The target is U3 small nucleolar RNA-associated protein 6 homolog C-terminal domain-containing protein.

Target sequence: MLFEEDSVHLKPQWNEDAKSQEDTEAIFKKVLLAATGANSVTLKDKYLDWAYQHGGYKKARAVYKSLRDSHPFSVDFFRKMIQFEKEQESCKMVNIREYYERALREFGSVDSHLWMDYIKEPLNHPLAMKMLQGESAEASVAKYAMQTGCL

Starting minibinder sequence: NEVDAKIREIEKLIRKIRRLLAKYKRSGGKDEELKKEIIKLLQRMLKLLLEVIDTADPDIIQSFVIIFFSLRDEFQ

This is the structural model for those sequences.
């Protein structure tokens, strides 16, 4: 379906030609084979941004799927995908839920703002809201993370 | 050797691109000749990165690739 091309809103100040785009992706793939730690985190985040800018959501999601099991991550790795999905005309809440739940699996025990953002989505999570209302945000995050198998 | 020479050229490109980016930002992003020069230098840096990616120290290459995209982000 060609509709994703119409929804690509990123227009860089310079357009890469097709050869430069191939070269850029080859570099990402090669460096990520060797990258660890902070470099791996930074390079994966840059690759997602590049993918979205170059090929829109469809490209960004393909890159996400290739990287989503290659630890470690930043929280921004998942927040980028959430933002990209929200920018689509056909934004799907099932994808938003997937990205949040993956992020919470990785960061739910240490990032209470991530839980607050997840609860505020129109996904209607009564159990999570009940836990949050009955305890501090930090306590609620720890409990929910333990119940969902995060960390 | 040839790999070391290319690494030194990449370092020189980084410094030049940073200087030109600062100048470009001071112009309010309206200097089209400077824009073209920055793009040309970024493309040269990309080509050099590809030429050394399999032979240079992986940590050095990773750092240069991160810098390359940071420079692109400043330009955008």
């Amino acid at each position: 379906m060609l509709f994703e091309e119409d929804s690509v809103h990123l227009k860089p100040q310079w357009n890469e030609d097709a050869k430069s785009q191939e070269d850029t992706e080859a570099i990402f793939k090669k460096v990520l084979l060797a990258a660890t730690g902070a470099n791996s985190v930074t390079l994966k985040d840059k690759y997602l941004d590049w993918a979205y800018q170059h090929g829109g959501y469809k490209k960004a999601r393909a890159v996400y799927k290739s990287l989503r099991d290659s630890h470690p991550f930043s929280v921004d790795f998942f927040r980028k995908m959430i933002q990209f999905e929200k920018e689509q005309e056909s934004c799907k809440m099932v994808n938003i839920r997937e990205y949040y739940e993956r992020a919470l699996r990785e960061f739910g025990s240490v990032d209470s703002h991530l839980w607050m953002d997840y609860i505020k989505e129109p996904l209607n999570h009564p159990l999570a809201m009940k836990m949050l209302q009955g305890e501090s945000a930090e306590a609620s995050v720890a409990k929910y993370a333990m119940q969902t198998g995060c960390l | 050797n040839e790999v070391d020479a290319k690494i030194r050229e990449i370092e020189k490109l980084i410094r030049k691109i940073r200087r030109l980016l600062a100048k470009y930002k001071r112009s309010g992003g309206k200097d089209e000749e400077l824009k073209k020069e920055i793009i040309k230098l970024l493309q040269r840096m990309l080509k050099l990165l590809l030429e050394v990616i399999d032979t240079a120290d992986p940590d050095i290459i990773q750092s240069f690739v991160i810098i390359f995209f940071s420079l692109r982000d400043e330009f955008q």

Every structure and binding outcome here is a computed prediction, and none has been tested at the bench.

## Round 1: Ile61, Phe69, Gln76

We begin with I61T/F69Y/Q76Y, made on the starting design, our first template. The binder's Ile61 grazes target Val31, and its Phe69 rests against target Thr24, Phe28 and Lys46. At the binder's tip, Gln76 touches target Pro12 and hydrogen-bonds to the Gln13 backbone.

Predicted binding is greatly reduced, and the variant has no reliable placement on the target. The tyrosine hydroxyl at 69 may be hard to bury, but any of the three mutations could be responsible. We keep the template.

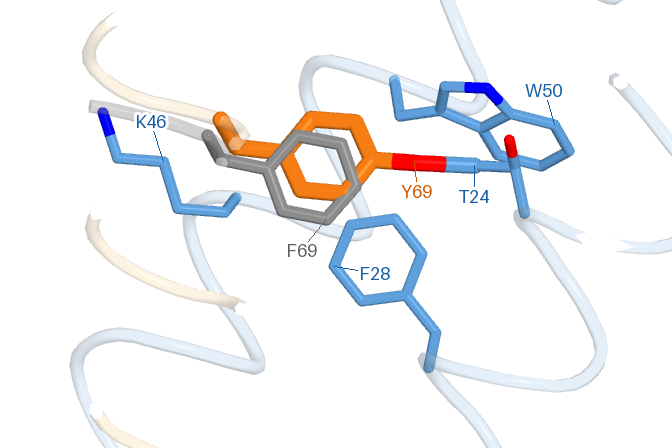
F69Y near target Thr24, Phe28, Lys46 and Trp50, with the old side chain gray, the new one orange and target residues blue. Dashes in these pictures mark polar contacts in a single prediction; some don't hold up in repeat predictions, and the text doesn't count them.

## Round 2: Leu49, Phe69, Arg72

Next comes L49W/F69M/R72G. Leu49, on the binder's second helix, contacts target Ile27. On the third helix, Phe69 lies against target Phe28 and its neighbors, while Arg72 touches target Trp14 and forms a salt bridge with Glu16.

The modelled interaction gets much weaker, leaving no trustworthy complex to inspect. Tryptophan may be too bulky at 49, and glycine tends to loosen a helix, though we cannot separate these effects. The template stays.

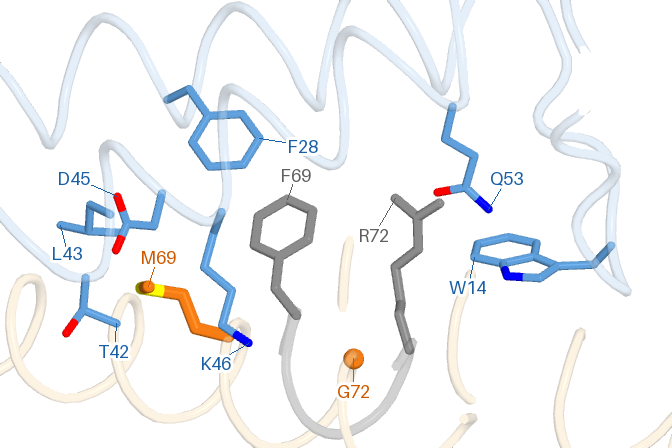
F69M/R72G overlaid on the template's pose, near target Trp14, Phe28, Leu43 and Lys46.

## Round 3: Tyr24, Arg72, Phe75

Y24K/R72M/F75S changes the binder around the target's Gln13–Trp14 loop. Tyr24, on the first helix, hydrogen-bonds to Gln13, Arg72 reaches Trp14 and Glu16, and Phe75 covers Gln13 and Trp14.

Here predicted binding is sharply reduced, so the variant is dropped. None of the new side chains keeps a lasting hold on the target. Binder Lys35 also stops leaning on Gln13, although Val65 picks up target Val31. Giving up so much around one loop is the likely cost.

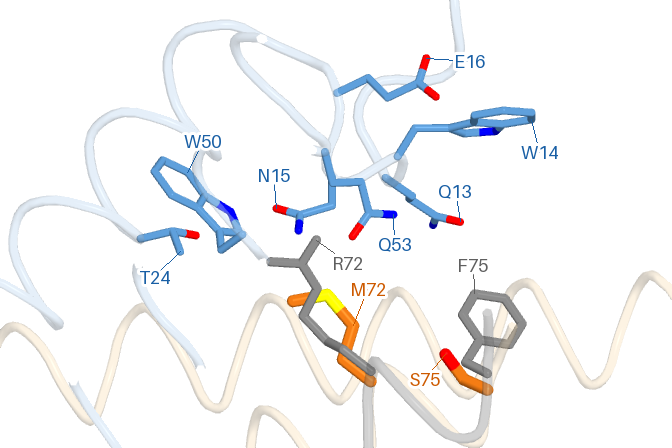
R72M/F75S beside target Gln13, Trp14, Asn15 and Glu16.

## Round 4: Leu46, Phe69, Arg72

Now consider L46S/F69L/R72V. The binder's Leu46 sits against target Asp23 and Ile27, its Phe69 against Thr24, Phe28 and Lys46, and its Arg72 against Trp14 and Glu16.

The modelled interaction gets weaker, and the template stands. Ser46 only brushes Trp14 and Ile27, Leu69 keeps Phe28 and Lys46, and Val72 keeps just Trp14. Some contacts appear elsewhere, but binder Gln62 and Val65 both slip off target Leu43. Shrinking these side chains together may leave a looser fit.

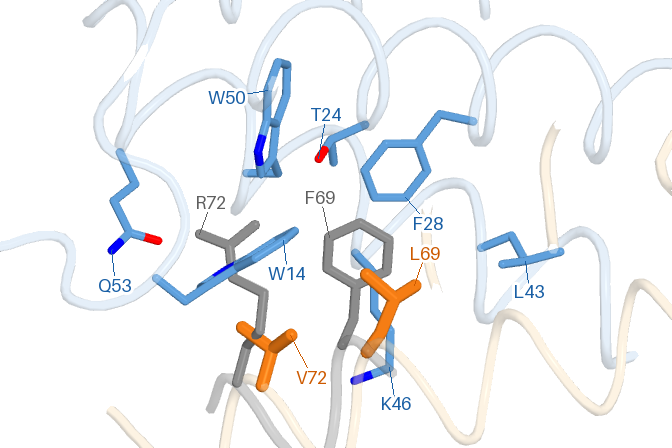
F69L/R72V with target Trp14, Thr24, Phe28 and Lys46.

## Round 5: Leu49, Leu50

L49Y/L50Y replaces neighboring leucines on the binder's second helix. Both touch target Ile27, and Leu50 also meets Asp23.

Predicted binding is reduced by a wide margin, with no convincing docked arrangement. A plausible reading is that the surface around Ile27 suits compact aliphatic side chains and cannot take a pair of rigid rings. Neither mutation is kept.

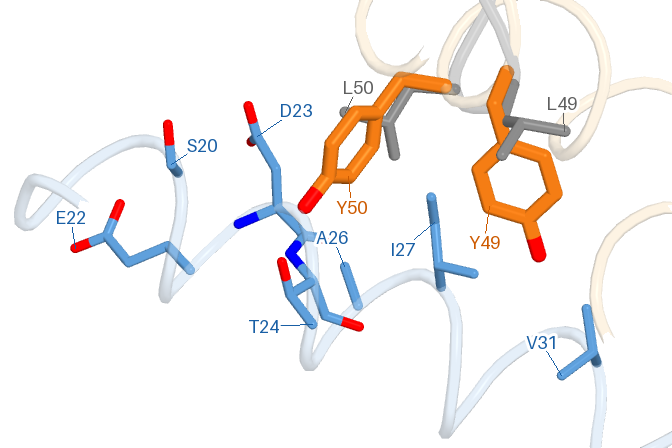
L49Y/L50Y overlaid on the template's pose, near target Asp23, Ala26, Ile27 and Val31.

## Round 6: Tyr24, Leu46, Arg72

With Y24P/L46T/R72L, we alter the binder's hydrogen bond from Tyr24 to target Gln13, the contact of Leu46 with Asp23 and Ile27, and that of Arg72 with Trp14 and Glu16.

Predicted binding is essentially unchanged, so the template remains. Pro24 makes no persistent contact, Thr46 retains Ile27, and Leu72 retains Trp14. Binder Gln43 gains a hydrogen bond to the Trp14 backbone, while Lys35 and Phe75 give up some packing on that loop. This suggests that the Tyr24 hydrogen bond and the Glu16 salt bridge are both expendable.

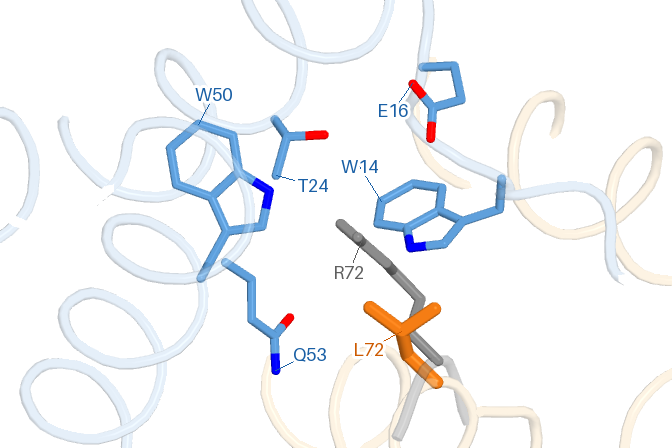
R72L near target Trp14, Glu16 and Thr24.

## Round 7: Gln62, Ile66

Q62H/I66V takes us to the early part of the binder's third helix. Gln62 lies against target Val31, Ala35, Asn39 and Leu43, with a hydrogen bond to Asn39. One turn along, Ile66 meets Asn39, Thr42 and Leu43.

The modelled interaction gets far weaker, and its geometry becomes uncertain. Histidine may not reproduce glutamine's hydrogen bond, and valine is a carbon short of isoleucine, so this patch probably demands a close fit. We stay with the template.

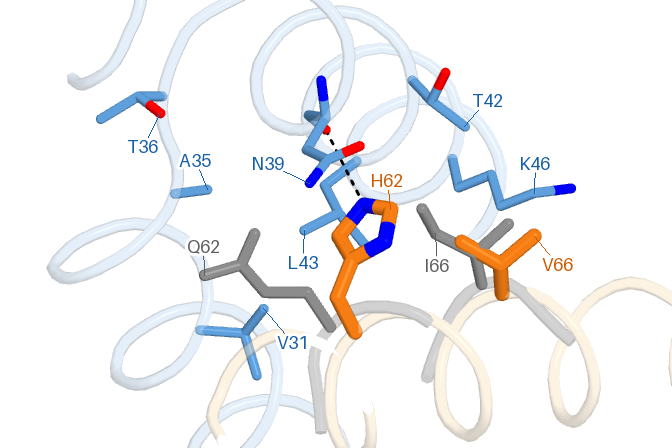
Q62H/I66V among target Val31, Ala35, Asn39, Thr42 and Leu43.

## Round 8: Lys35, Phe69

The next pair is K35R/F69M. Binder Lys35 leans on target Gln13 and hydrogen-bonds to its backbone, and Phe69 contacts target Thr24, Phe28 and Lys46.

Predicted binding is improved, and this variant becomes the template. Arg35 preserves the backbone hydrogen bond. Met69 leaves Thr24, keeps Phe28 and Lys46, and reaches Trp50. Nearby, binder Ser70 gains a hydrogen bond to Lys46, and Val65 meets Val31.

Flexible methionine may settle between the target's aromatic rings more easily than phenylalanine, although Arg35 could share the credit. F69M also appeared in round 2, so that loss probably came from its companions.

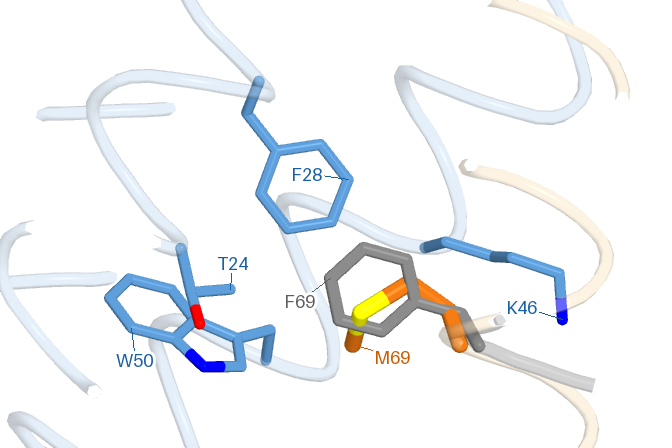
F69M with target Thr24, Phe28, Lys46 and Trp50.

## Round 9: Ile66, Arg72

On this template we try I66F/R72F. Binder Ile66 contacts target Asn39, Thr42 and Leu43. Arg72 still engages Trp14 and Glu16, and now also hydrogen-bonds to target His54.

The result is a much weaker modelled interaction with no dependable pose, and both mutations are discarded. Since round 6 tolerated losing the arginine, the likelier trouble is the bulk of a ring at one or both sites.

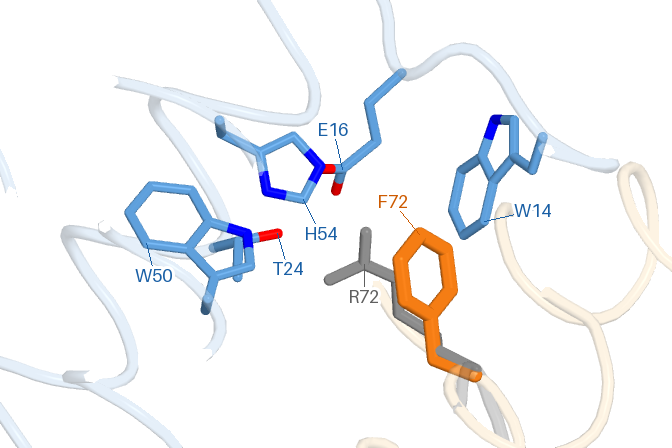
R72F overlaid on the template's pose, near target Trp14, Glu16, Trp50 and His54.

## Round 10: Arg35, Ile53, Arg72

R35L/I53Y/R72N spans the interface. The binder's Arg35 hydrogen-bonds to the backbone of target Gln13, its Ile53 touches Ile27, Lys30 and Val31, and its Arg72 contacts Trp14, Glu16 and His54.

Predicted binding is heavily reduced, and the binder finds no well-defined position. Leucine's side chain cannot hydrogen-bond, tyrosine may crowd the target helix, and asparagine offers Trp14 little nonpolar surface. Any of these might explain the drop, and the template is retained.

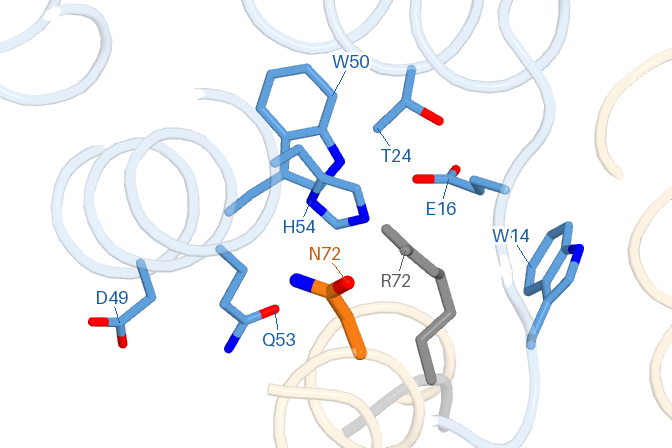
R72N overlaid on the template's pose, near target Trp14, Glu16, Gln53 and His54.

## Round 11: Leu50, Ser70, Gln76

In L50F/S70T/Q76N, each residue keeps its broad chemical character. Binder Leu50 touches target Asp23 and Ile27, Ser70 hydrogen-bonds to Lys46, and Gln76 hydrogen-bonds to the backbone of Gln13 and Trp14.

The modelled interaction gets weaker, so nothing carries forward. Phe50 and Thr70 keep their predecessors' partners, but Asn76 only skims the loop, and binder Leu49 loses Ile27. Asparagine may be too short to reach, and the ring at 50 may nudge its neighbor away.

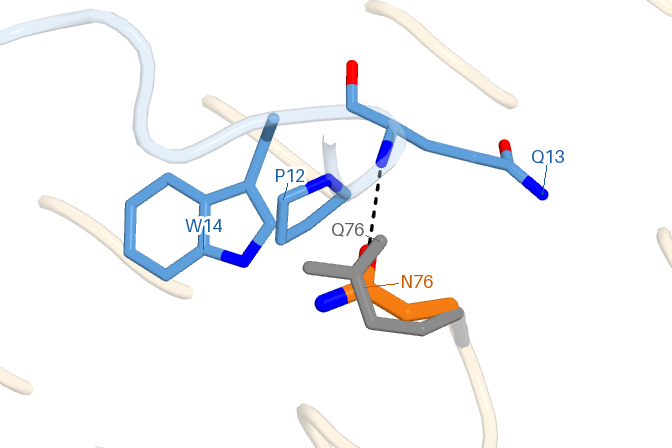
Q76N beside target Pro12, Gln13 and Trp14.

## Round 12: Leu46, Asp73

We turn to L46R/D73N. In this template, binder Leu46 rests on target Ser20 and Asp23, and Asp73 forms a salt bridge with target Lys46.

Predicted binding is about unchanged, and we keep the template. Arg46 extends across Trp14, Ser20, Asp23, Thr24 and Ile27, hydrogen-bonding to Ser20 and Thr24 and pairing with Glu16. Asn73, however, loses the salt bridge and merely grazes target Gln53. Binder Leu49, Met69 and Arg72 also shed contacts. The gains and losses may cancel, but position 46 appears to have polar partners within reach.

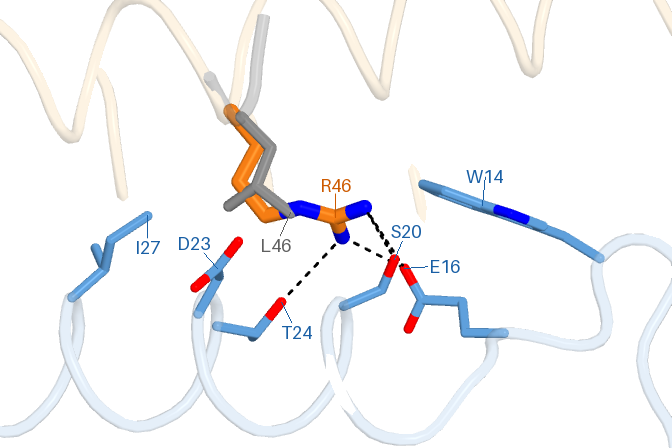
L46R with target Trp14, Glu16, Ser20, Asp23, Thr24 and Ile27.

## Round 13: Leu46, Ile53, Arg72

Now we make L46N/I53V/R72A. The binder's Leu46 touches target Ser20 and Asp23, its Ile53 touches Ile27, Lys30 and Val31, and its Arg72 reaches Trp14, Glu16 and His54.

The modelled interaction gets stronger, giving us a new template. Asn46 lies against Trp14 and hydrogen-bonds to Thr24 and the Ser20 backbone. Val53 keeps only Lys30, and Ala72 only Trp14. Binder Arg35 shifts its hydrogen bond from the backbone of Gln13 to its side chain, while Tyr24 lets go of that residue.

The small amide at 46 seems well matched to its polar neighbors, and alanine supports a helix while taking little room. Which mutation contributes most is unresolved.

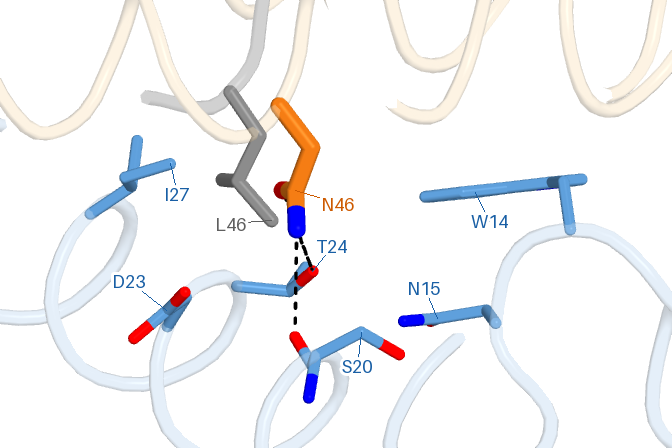
L46N among target Trp14, Ser20, Asp23 and Thr24.

## Round 14: Gln62, Val65

Q62L/V65A returns to the third helix. Binder Gln62 contacts target Ala35, Asn39 and Leu43 and hydrogen-bonds to Asn39, while Val65 sits against Ile27 and Leu43.

Predicted binding is reduced drastically, and no credible complex emerges. Leucine cannot supply that hydrogen bond, and alanine probably leaves a gap between nonpolar residues. As in round 7, Gln62 looks important, though again it does not change alone. The template holds.

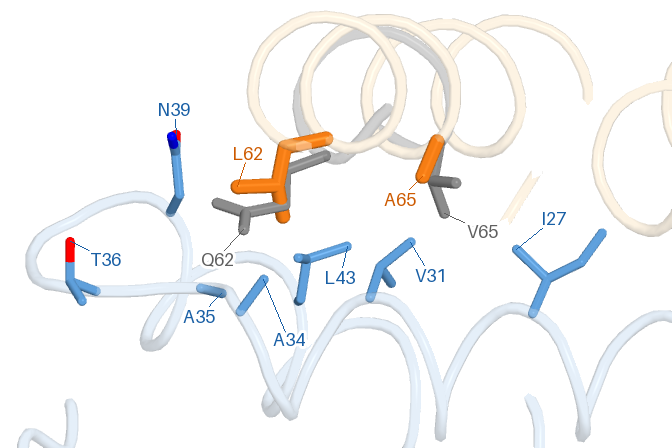
Q62L/V65A near target Ile27, Ala35, Asn39 and Leu43.

## Round 15: Leu42, Asn46

L42Q/N46L changes two binder residues that touch target Trp14. Asn46 also hydrogen-bonds to target Thr24 and the Ser20 backbone.

This time the modelled interaction gets weaker, and the pair is set aside. Gln42 still touches Trp14. The restored Leu46 contacts Ser20, Asp23, Thr24 and Ile27, but its side chain makes no hydrogen bonds. Binder Arg35 loses its bond to Gln13, and Leu49 loses Ile27. This supports asparagine at 46, although a polar residue at 42 may also suit the tryptophan less well.

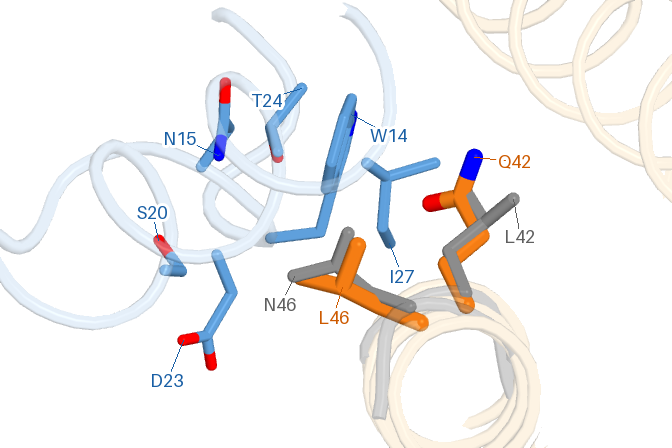
L42Q/N46L with target Trp14, Ser20, Asp23, Thr24 and Ile27.

## Round 16: Leu49, Val53, Ile66

Here the mutations are L49T/V53I/I66S. Binder Leu49 touches target Ile27, Val53 touches Lys30, and Ile66 touches Asn39, Thr42 and Leu43.

Predicted binding is strongly reduced, and the template stays. Thr49 keeps Ile27, and Ile53 regains Ile27 and Val31, but Ser66 has no stable contact with the target. Binder Asn46 also loses Trp14 and its bond to Ser20. The vacated space at 66 is the leading suspect, since every variant that replaces this isoleucine fares much worse.

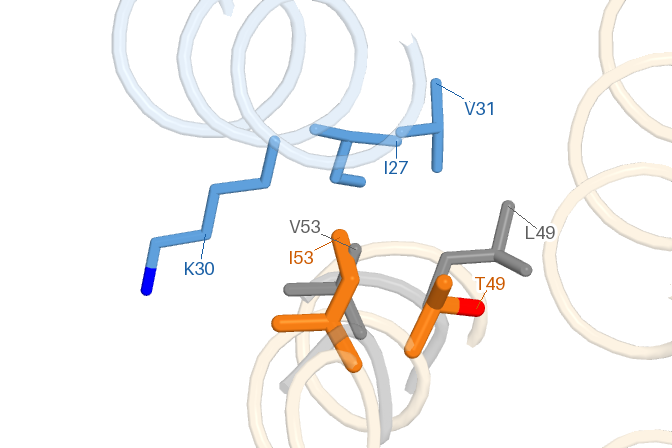
L49T/V53I beside target Ile27, Lys30 and Val31.

## The design and its target

The best design is the round 13 template, carrying K35R/L46N/I53V/F69M/R72A. Its predicted binding is greatly improved over the start, and its interface is modelled with confidence.

Final sequence: NEVDAKIREIEKLIRKIRRLLAKYKRSGGKDEELRKEIIKLLQRMNKLLLEVVDTADPDIIQSFVIIFMSLADEFQ

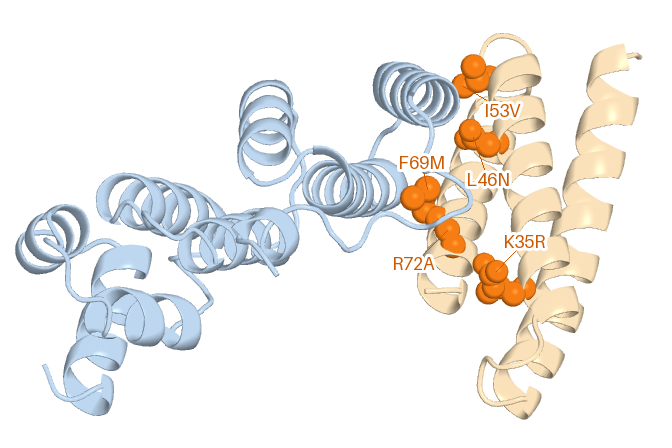
The whole final complex, with the target pale blue, the binder pale orange and side chains that differ from the start as orange spheres.

So what does this target want? Because mutations always came in groups, each preference is an inference. The predictions favor an aliphatic center, with binder Leu49, Leu50 and Val65 on target Ile27, and Ile66 on Thr42 and Leu43. Next to it, they favor the amide of Gln62 for target Asn39 and a flexible, nonpolar Met69 for Phe28 and Trp50.

Target Trp14 is enclosed by binder Ile39, Leu42, Gln43, Phe68 and Ala72, and no charge seems necessary at 72. Polar side chains are favored where they have partners: binder Arg35 with target Gln13, Asn46 with Ser20 and Thr24, and Ser70 and Asp73 with Lys46. Binder Asp54 pairs with target Lys30, where a small Val53 supplies enough packing.

The predictions discourage aromatic rings at binder positions 49, 50, 53 and 66, shrinking Val65 or Ile66, replacing Gln62, and stripping several contacts from the Gln13–Trp14 loop at once.